# Fitting a nanobody to an ArsR family regulator

How does a binder grip helices on which alanine and leucine lie beside charged side chains? It must cover the nonpolar surface without stranding polar groups away from water or a partner. That is the problem at this site on a bacterial ArsR family transcriptional regulator.

The target: MTIAAAQLGLTLAACTPIFAALGEIARQQILLLLTEHGELNVNQLTERLPLSRPAISHHLKVLRQAGLVRVRRAGVENHYGLAIDDAIALLDRFVAELKRCD

The starting nanobody: ELQLVESGGGLVQAGGSLTVSCAASGRISSFLLMGWSRQAPGKERELVAVITMLGMTYYADTVKGRFTISRDNAKNTLYLQMNSLKPEDTAMYYCAATDSRDRPDDYWGQGTQVTVSG

This is the structural model for those sequences.
């Protein structure tokens, strides 16, 4: 195993939550809504998606833990928005490392 | 140029615990990821654990539940807490880091030996 292959393994592991988060249609729909509207709370998401409030909250937790959304607290409400810069950096690095292995 | 130096390896009995550390010569708060790999004699280097800038962690199945990766940004140090050690955990443990800036090079330490007897 080369050092390049070992490095690719580290980066791929770091990207795994991004791939898992993006592999679910409901989470793709949430991200697209956040792209269109900037920030939304859970109630606004339930108005736009055929999902229960607990399901949307679960999806938002997965997206936040994957580094794809941020949460901003405003009083008693949580507002969610895109926060994809770190995820993009990881994916760019992964693609660059794959190209070096080719 | 960033340097990574591992320490804390040693001889430990099976079932015991050990923490290895990785001191960075620069700030680690901007690293995209840091992680641990290991290489046992006659084996390929394998992933052990990764932590991202946001604190997300990943573990190889062989260590999940027994090992914990963490970092201390104030001390510029990465840690691997290893519990319930087994003889098959015997390996040279290597620290790695990837800068968030657009650097092409990866940073790896020289390794610290962990030997689990019994």
């Amino acid at each position: 195993m080369t050092i390049a292959a070992a490095q690719l393994g580290l980066t791929l592991a770091a990207c795994t939550p991004i791939f898992a988060a993006l592999g679910e249609i409901a989470r793709q729909q949430i991200l697209l809504l956040l792209t269109e509207h900037g920030e939304l709370n859970v109630n606004q998401l339930t108005e736009r998606l055929p999902l229960s409030r607990p399901a949307i909250s679960h999806h938002l937790k997965v997206l936040r833990q994957a580094g794809l959304v941020r949460v901003r607290r405003a009083g008693v409400e949580n507002h969610y928005g895109l926060a994809i810069d770190d995820a993009i950096a990881l994916l760019d690095r992964f693609v660059a490392e794959l190209k070096r292995c080719d | 140029e960033l340097q990574l130096v591992e320490s804390g390896g040693g001889l430990v009995q099976a079932g015991g615990s050990l923490t290895v550390s990785c001191a960075a010569s620069g700030r680690i708060s901007s690293f995209l990821l840091m992680g641990w790999s290991r290489q046992a004699p006659g084996k390929e280097r394998e992933l052990v654990a990764v932590i991202t800038m946001l604190g997300m962690t990943y573990y190889a199945d062989t260590v999940k539940g027994r090992f914990t990766i963490s970092r201390d940004n104030a001390k510029n140090t990465l840690y691997l807490q290893m519990n319930s050690l087994k003889p098959e955990d015997t390996a040279m443990y290597y620290c790695a880091a990837t800068d968030s800036r657009d650097r092409p090079d990866d940073y790896w330490g020289q390794g610290t030996q962990v030997t689990v007897s019994g």

Nothing here is measured; every structure and outcome is predicted. Numbering is sequential along each chain, not by an antibody scheme. Each round makes a swap in the incumbent, the best binder so far.

## 1. Threonine 98 to glutamine

In the binder's CDR3 loop, Thr98 hydrogen-bonds to target Gln7 and rests against Arg93. True or false: glutamine serves about equally well?

False; predicted binding is far worse. No reliable pose emerges, which suggests that threonine's compact shape and hydroxyl suit this spot.

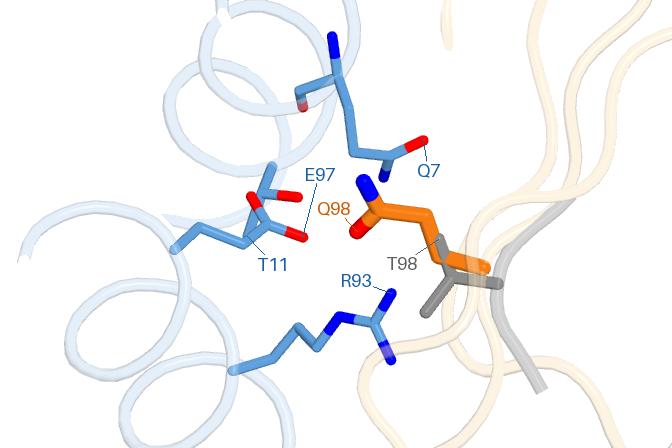
Threonine 98 (gray) to glutamine (orange), overlaid on the earlier pose, with target Gln7, Thr11, Arg93 and Glu97 in blue. Here and below, any dashes link polar atoms that lie close in one sampled model; the text goes by what most predictions agree on, which may be fewer bonds.

## 2. Leucine 32 to tyrosine

Leu32, in CDR1, lies against target Ala89. Does binding go down with tyrosine?

Yes, it is predicted to fall steeply. The variant cannot be placed with confidence, perhaps because a rigid ring with a polar tip fits poorly against the helix.

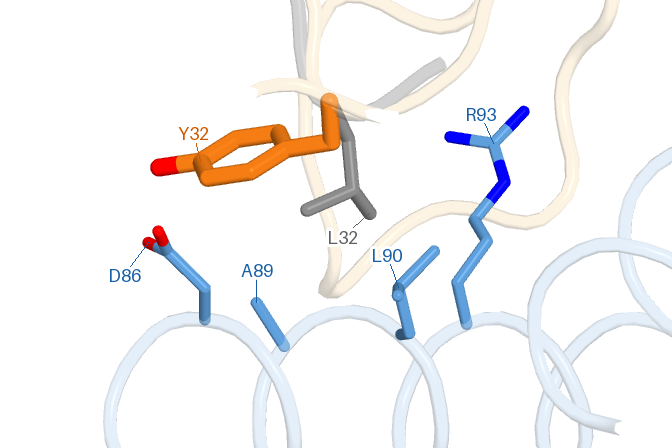
Leucine 32 to tyrosine, overlaid on the earlier pose, with target Asp86, Ala89, Leu90 and Arg93.

## 3. Glycine 35 to asparagine

Gly35 of CDR1 just grazes target Leu10. Does asparagine bring stronger binding?

No, computed binding weakens greatly, and the pose is uncertain. Glycine's lack of a side chain may be what leaves room for Leu10.

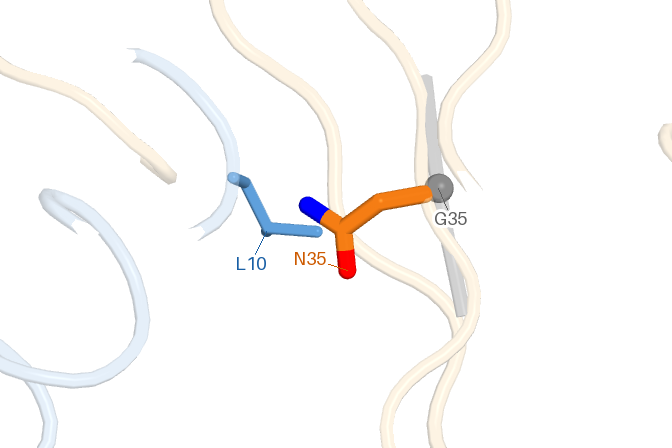
Glycine 35 to asparagine, overlaid on the earlier pose, with target Leu10.

## 4. Tyrosine 58 to alanine

Tyr58, in CDR2, leans on target Ala13. Would alanine hurt?

Yes, it is predicted to hurt badly, leaving no convincing complex. A methyl group probably gives up the contact and offers nothing in exchange.

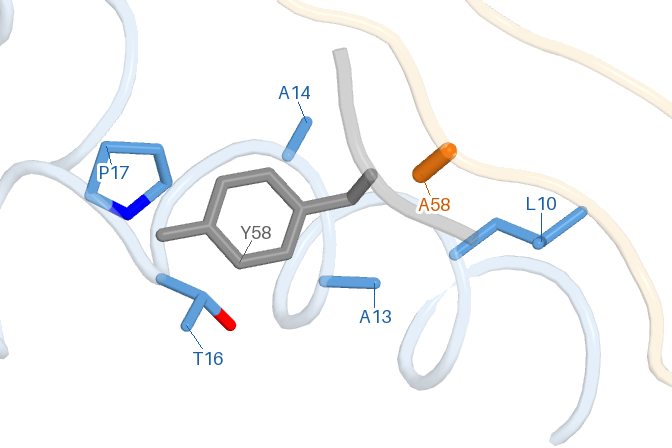
Tyrosine 58 to alanine, with target Leu10, Ala13, Ala14, Thr16 and Pro17.

## 5. Threonine 98 to glutamate

Return to the binder's Thr98, which touches target Gln7 and Arg93. Is glutamate a good idea or a bad one?

A bad one for predicted binding, which drops sharply, with no dependable pose. An opposite charge nearby apparently cannot make up for losing threonine's fit.

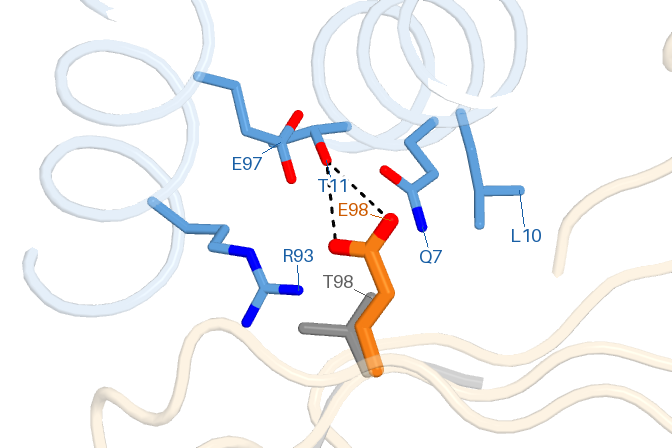
Threonine 98 to glutamate, with target Gln7, Leu10, Thr11, Arg93 and Glu97.

## 6. Methionine 56 to asparagine

Met56 of CDR2 rests on target Gln65. True or false: asparagine does about as well?

True, predicted binding is similar, and the incumbent keeps methionine. Asn56 hydrogen-bonds to the backbone of Gln65, plausibly an even trade for the lost packing.

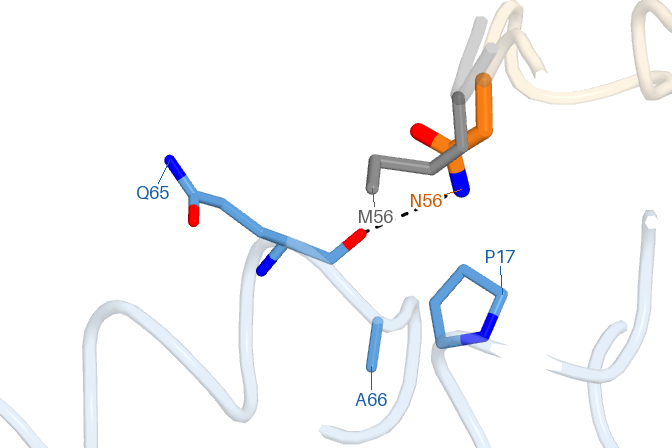
Methionine 56 to asparagine, with target Pro17, Gln65 and Ala66.

## 7. Tyrosine 58 to asparagine

The binder's Tyr58 still sits against target Ala13. Does binding fall with asparagine?

No, it is predicted to rise, and this variant becomes the incumbent. Asn58 hydrogen-bonds to the backbone of Ala13, while binder Leu47 and Val50 now pack against that alanine. The amide seems to supply an anchor that the methyl group of round 4 cannot.

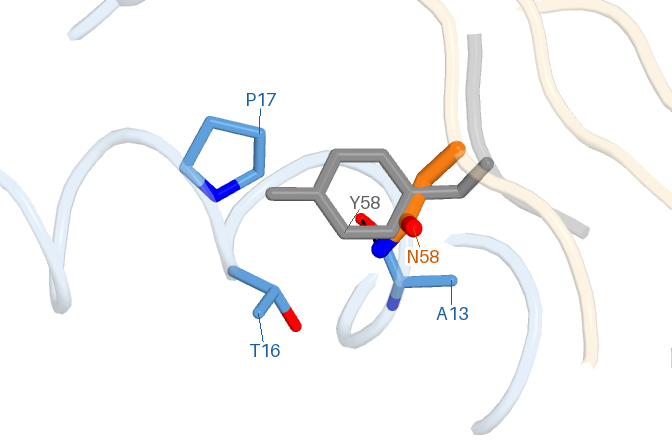
Tyrosine 58 to asparagine, with target Ala13, Thr16 and Pro17.

## 8. Aspartate 106 to methionine

Asp106 of CDR3 touches target Gln7 and forms a salt bridge with Arg93, but lies near the similarly charged Glu97. Does methionine strengthen binding?

No, modelled binding roughly matches the incumbent's, so aspartate stays. Met106 packs against target Gln7 and Leu10, and its backbone hydrogen-bonds to Gln7. Among other shifts, binder Thr98 moves its hydrogen bond to Arg93. New packing and relief from repulsion may offset the lost bridge.

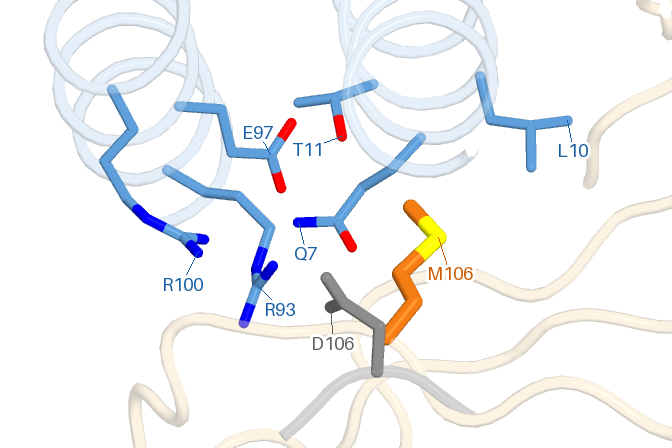
Aspartate 106 to methionine, with target Gln7, Leu10, Thr11, Arg93, Glu97 and Arg100.

## 9. Threonine 98 to aspartate

The incumbent's Thr98 retains its contacts with target Gln7 and Arg93. Would aspartate, similar in size, do harm?

Yes, severe harm is predicted, and no trustworthy pose appears. Length alone therefore seems not to explain this position: glutamine, glutamate and aspartate all lack threonine's hydroxyl and methyl branch.

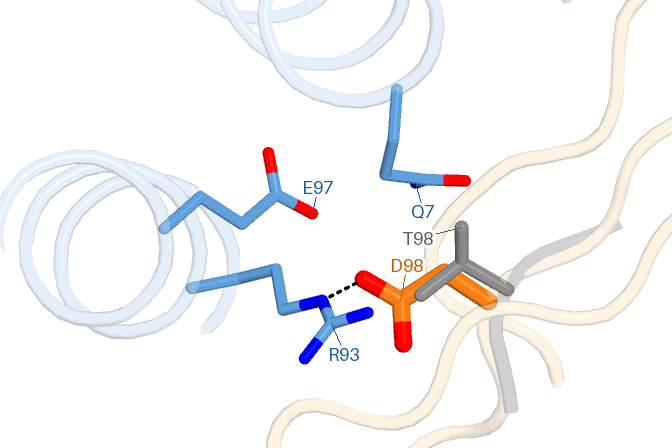
Threonine 98 to aspartate, with target Gln7, Arg93 and Glu97.

## 10. Leucine 32 to alanine

The binder's Leu32 now nestles against target Ala89, Leu90 and Arg93. Is alanine a good move or a bad one?

Bad; expected binding plunges, and the placement is unclear. Since both tyrosine and alanine fare poorly, this patch probably needs a medium-sized hydrophobic group.

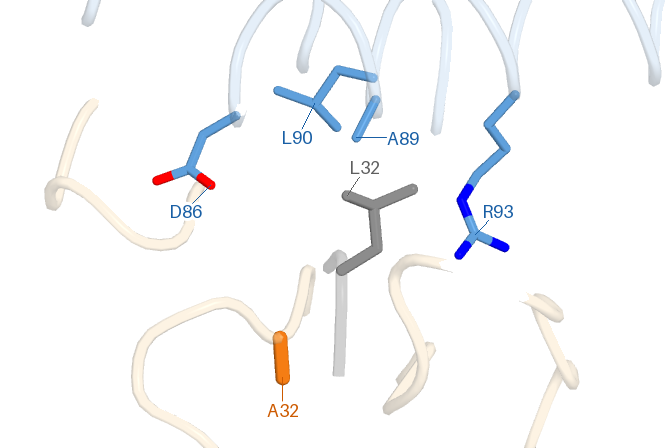
Leucine 32 to alanine, with target Asp86, Ala89, Leu90 and Arg93.

## 11. Glycine 35 to tryptophan

The binder's Gly35 only brushes target Leu10. True or false: tryptophan leaves binding about the same?

False; it is computed to be far worse, without a credible pose. Tryptophan suits leucine chemically, but there is probably no space for it.

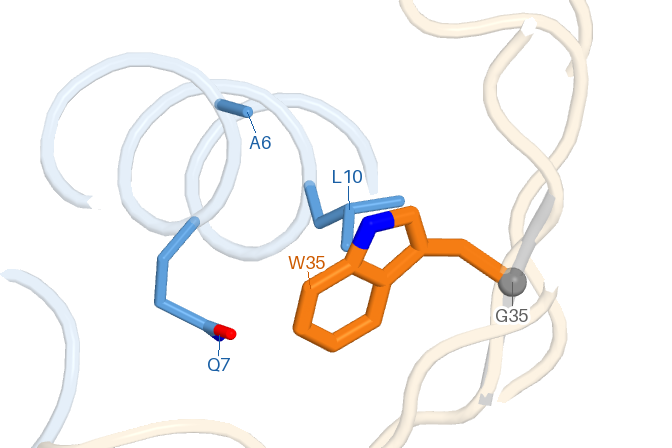
Glycine 35 to tryptophan, overlaid on the earlier pose, with target Ala6, Gln7 and Leu10.

## 12. Methionine 53 to arginine

Met53, in CDR2, scarcely reaches target Asp86. Does binding decline with arginine?

No, predicted binding improves, and Arg53 joins Asn58 in the incumbent. It forms a salt bridge with Asp86, likely turning a marginal contact into a useful attraction.

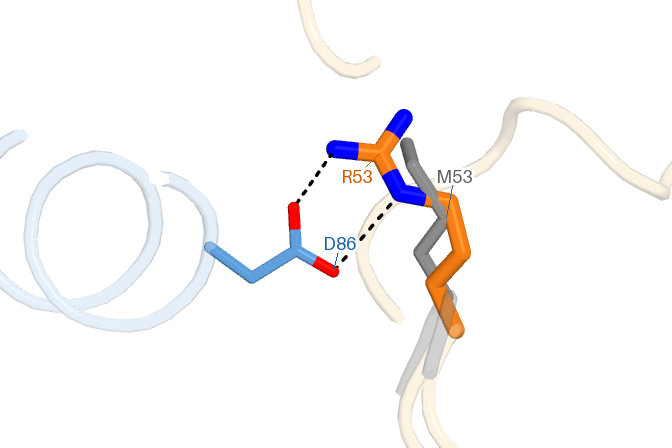
Methionine 53 to arginine, with target Asp86.

## 13. Methionine 56 to valine

The binder's Met56 now lies along target Gln65 and Ala66. Does valine bring tighter binding?

Yes, tighter binding is predicted, and the swap is carried forward. Val56 packs against target Pro17 instead, although binder Thr52 loses contact with target Ala14. A short, branched side chain may meet the proline ring while giving up less freedom than flexible methionine.

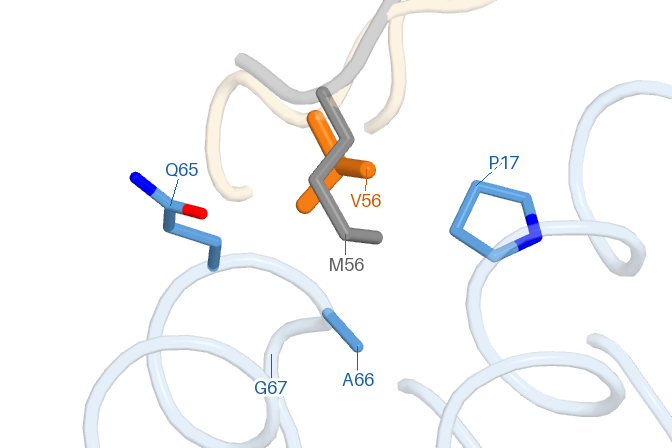
Methionine 56 to valine, with target Pro17, Gln65, Ala66 and Gly67.

## 14. Proline 104 to glutamine

Pro104 of CDR3 skims target Arg93 and Arg100. Would glutamine hurt?

No real effect is predicted, and the incumbent stands. Gln104 finds no lasting partner on the target, and binder Arg103 loses its backbone hydrogen bond to Arg93. The contacts do not explain why that costs so little.

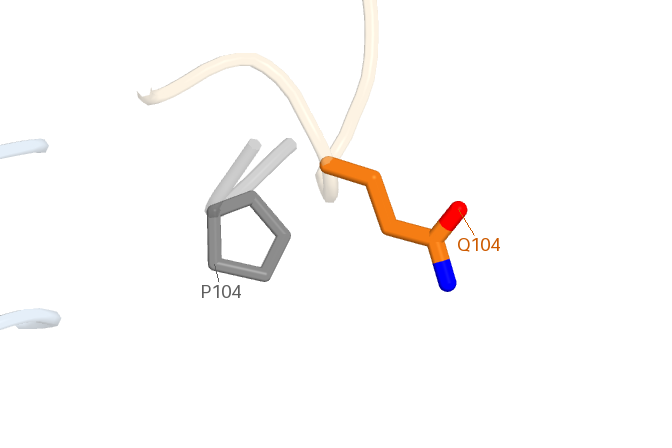
Proline 104 to glutamine, with the old binder overlaid on the new pose and no target residue near enough to draw.

## 15. Glycine 35 to tyrosine

The binder's Gly35 remains in faint contact with target Leu10. Is tyrosine a good idea or a bad one?

Bad; modelled binding drops a long way, with no settled pose. An amide and two aromatics all fare badly here, which points to crowding.

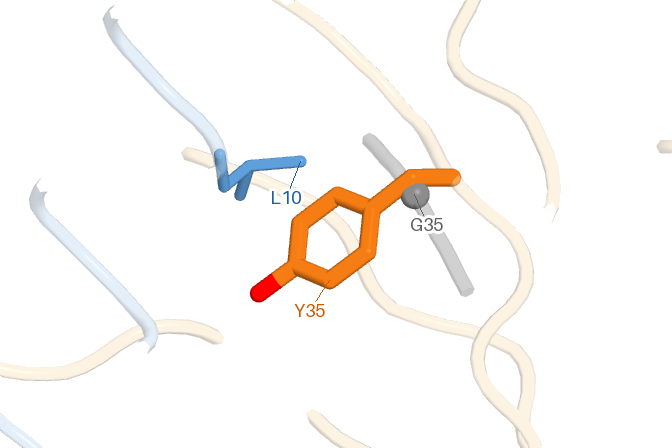
Glycine 35 to tyrosine, with target Leu10.

## 16. Aspartate 106 to tryptophan

The binder's Asp106 still touches target Gln7 and pairs with Arg93, close to Glu97. True or false: tryptophan performs about equally?

True, predicted binding holds level, so aspartate remains. Trp106 packs against target Gln7, Leu10 and Glu97 and hydrogen-bonds to Glu97, while neighbouring hydrogen bonds to Gln7 and Arg93 rearrange. As with methionine, gains and losses appear to cancel.

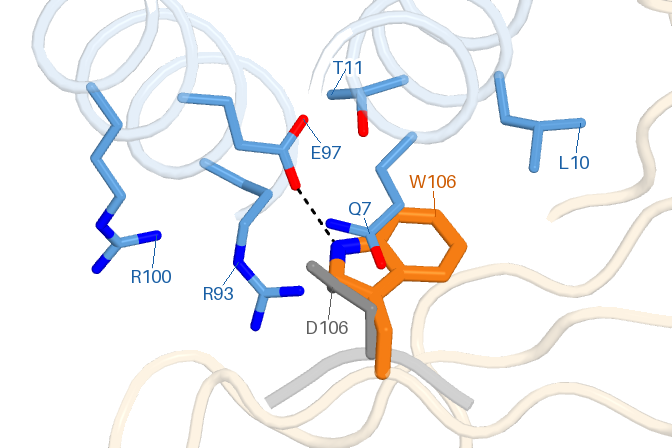
Aspartate 106 to tryptophan, with target Gln7, Leu10, Thr11, Arg93, Glu97 and Arg100.

## What does this target want?

The best design combines tyrosine 58 to asparagine, methionine 53 to arginine and methionine 56 to valine. It is predicted to bind far better than the start, though confidence in its interface is only moderate.

Its sequence: ELQLVESGGGLVQAGGSLTVSCAASGRISSFLLMGWSRQAPGKERELVAVITRLGVTNYADTVKGRFTISRDNAKNTLYLQMNSLKPEDTAMYYCAATDSRDRPDDYWGQGTQVTVSG

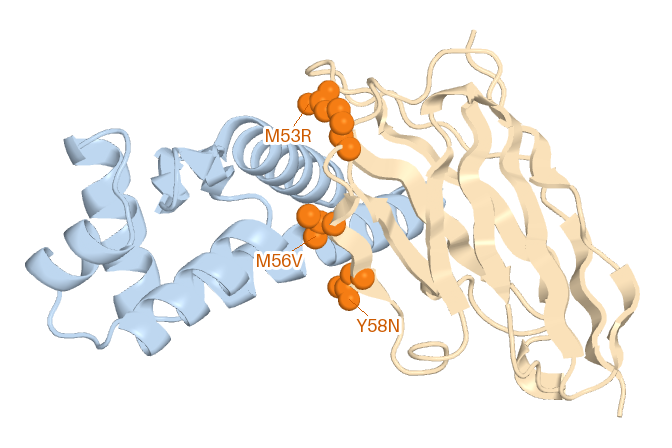
The final complex, with the target pale blue, the binder pale orange and side chains that differ from the start as orange spheres.

The predictions favor a hydrophobic centre, with binder Leu33, Leu47, Val50 and Trp108 covering the target helix from Ala6 to Ala14, although no swap tests those residues. Around it, they favor Leu32 against target Ala89 and Leu90, Thr98 hydrogen-bonded to Gln7, the Asn58 amide on the backbone of Ala13, compact Val56 on Pro17, and positive Arg53 opposite Asp86.

Binder positions 104 and 106 tolerate the swaps tried, with no clear gain. The predictions argue against adding bulk at Gly35, shrinking or enlarging Leu32, stripping position 58 to alanine, and trading Thr98 for glutamine or an acid, even with a target arginine close by.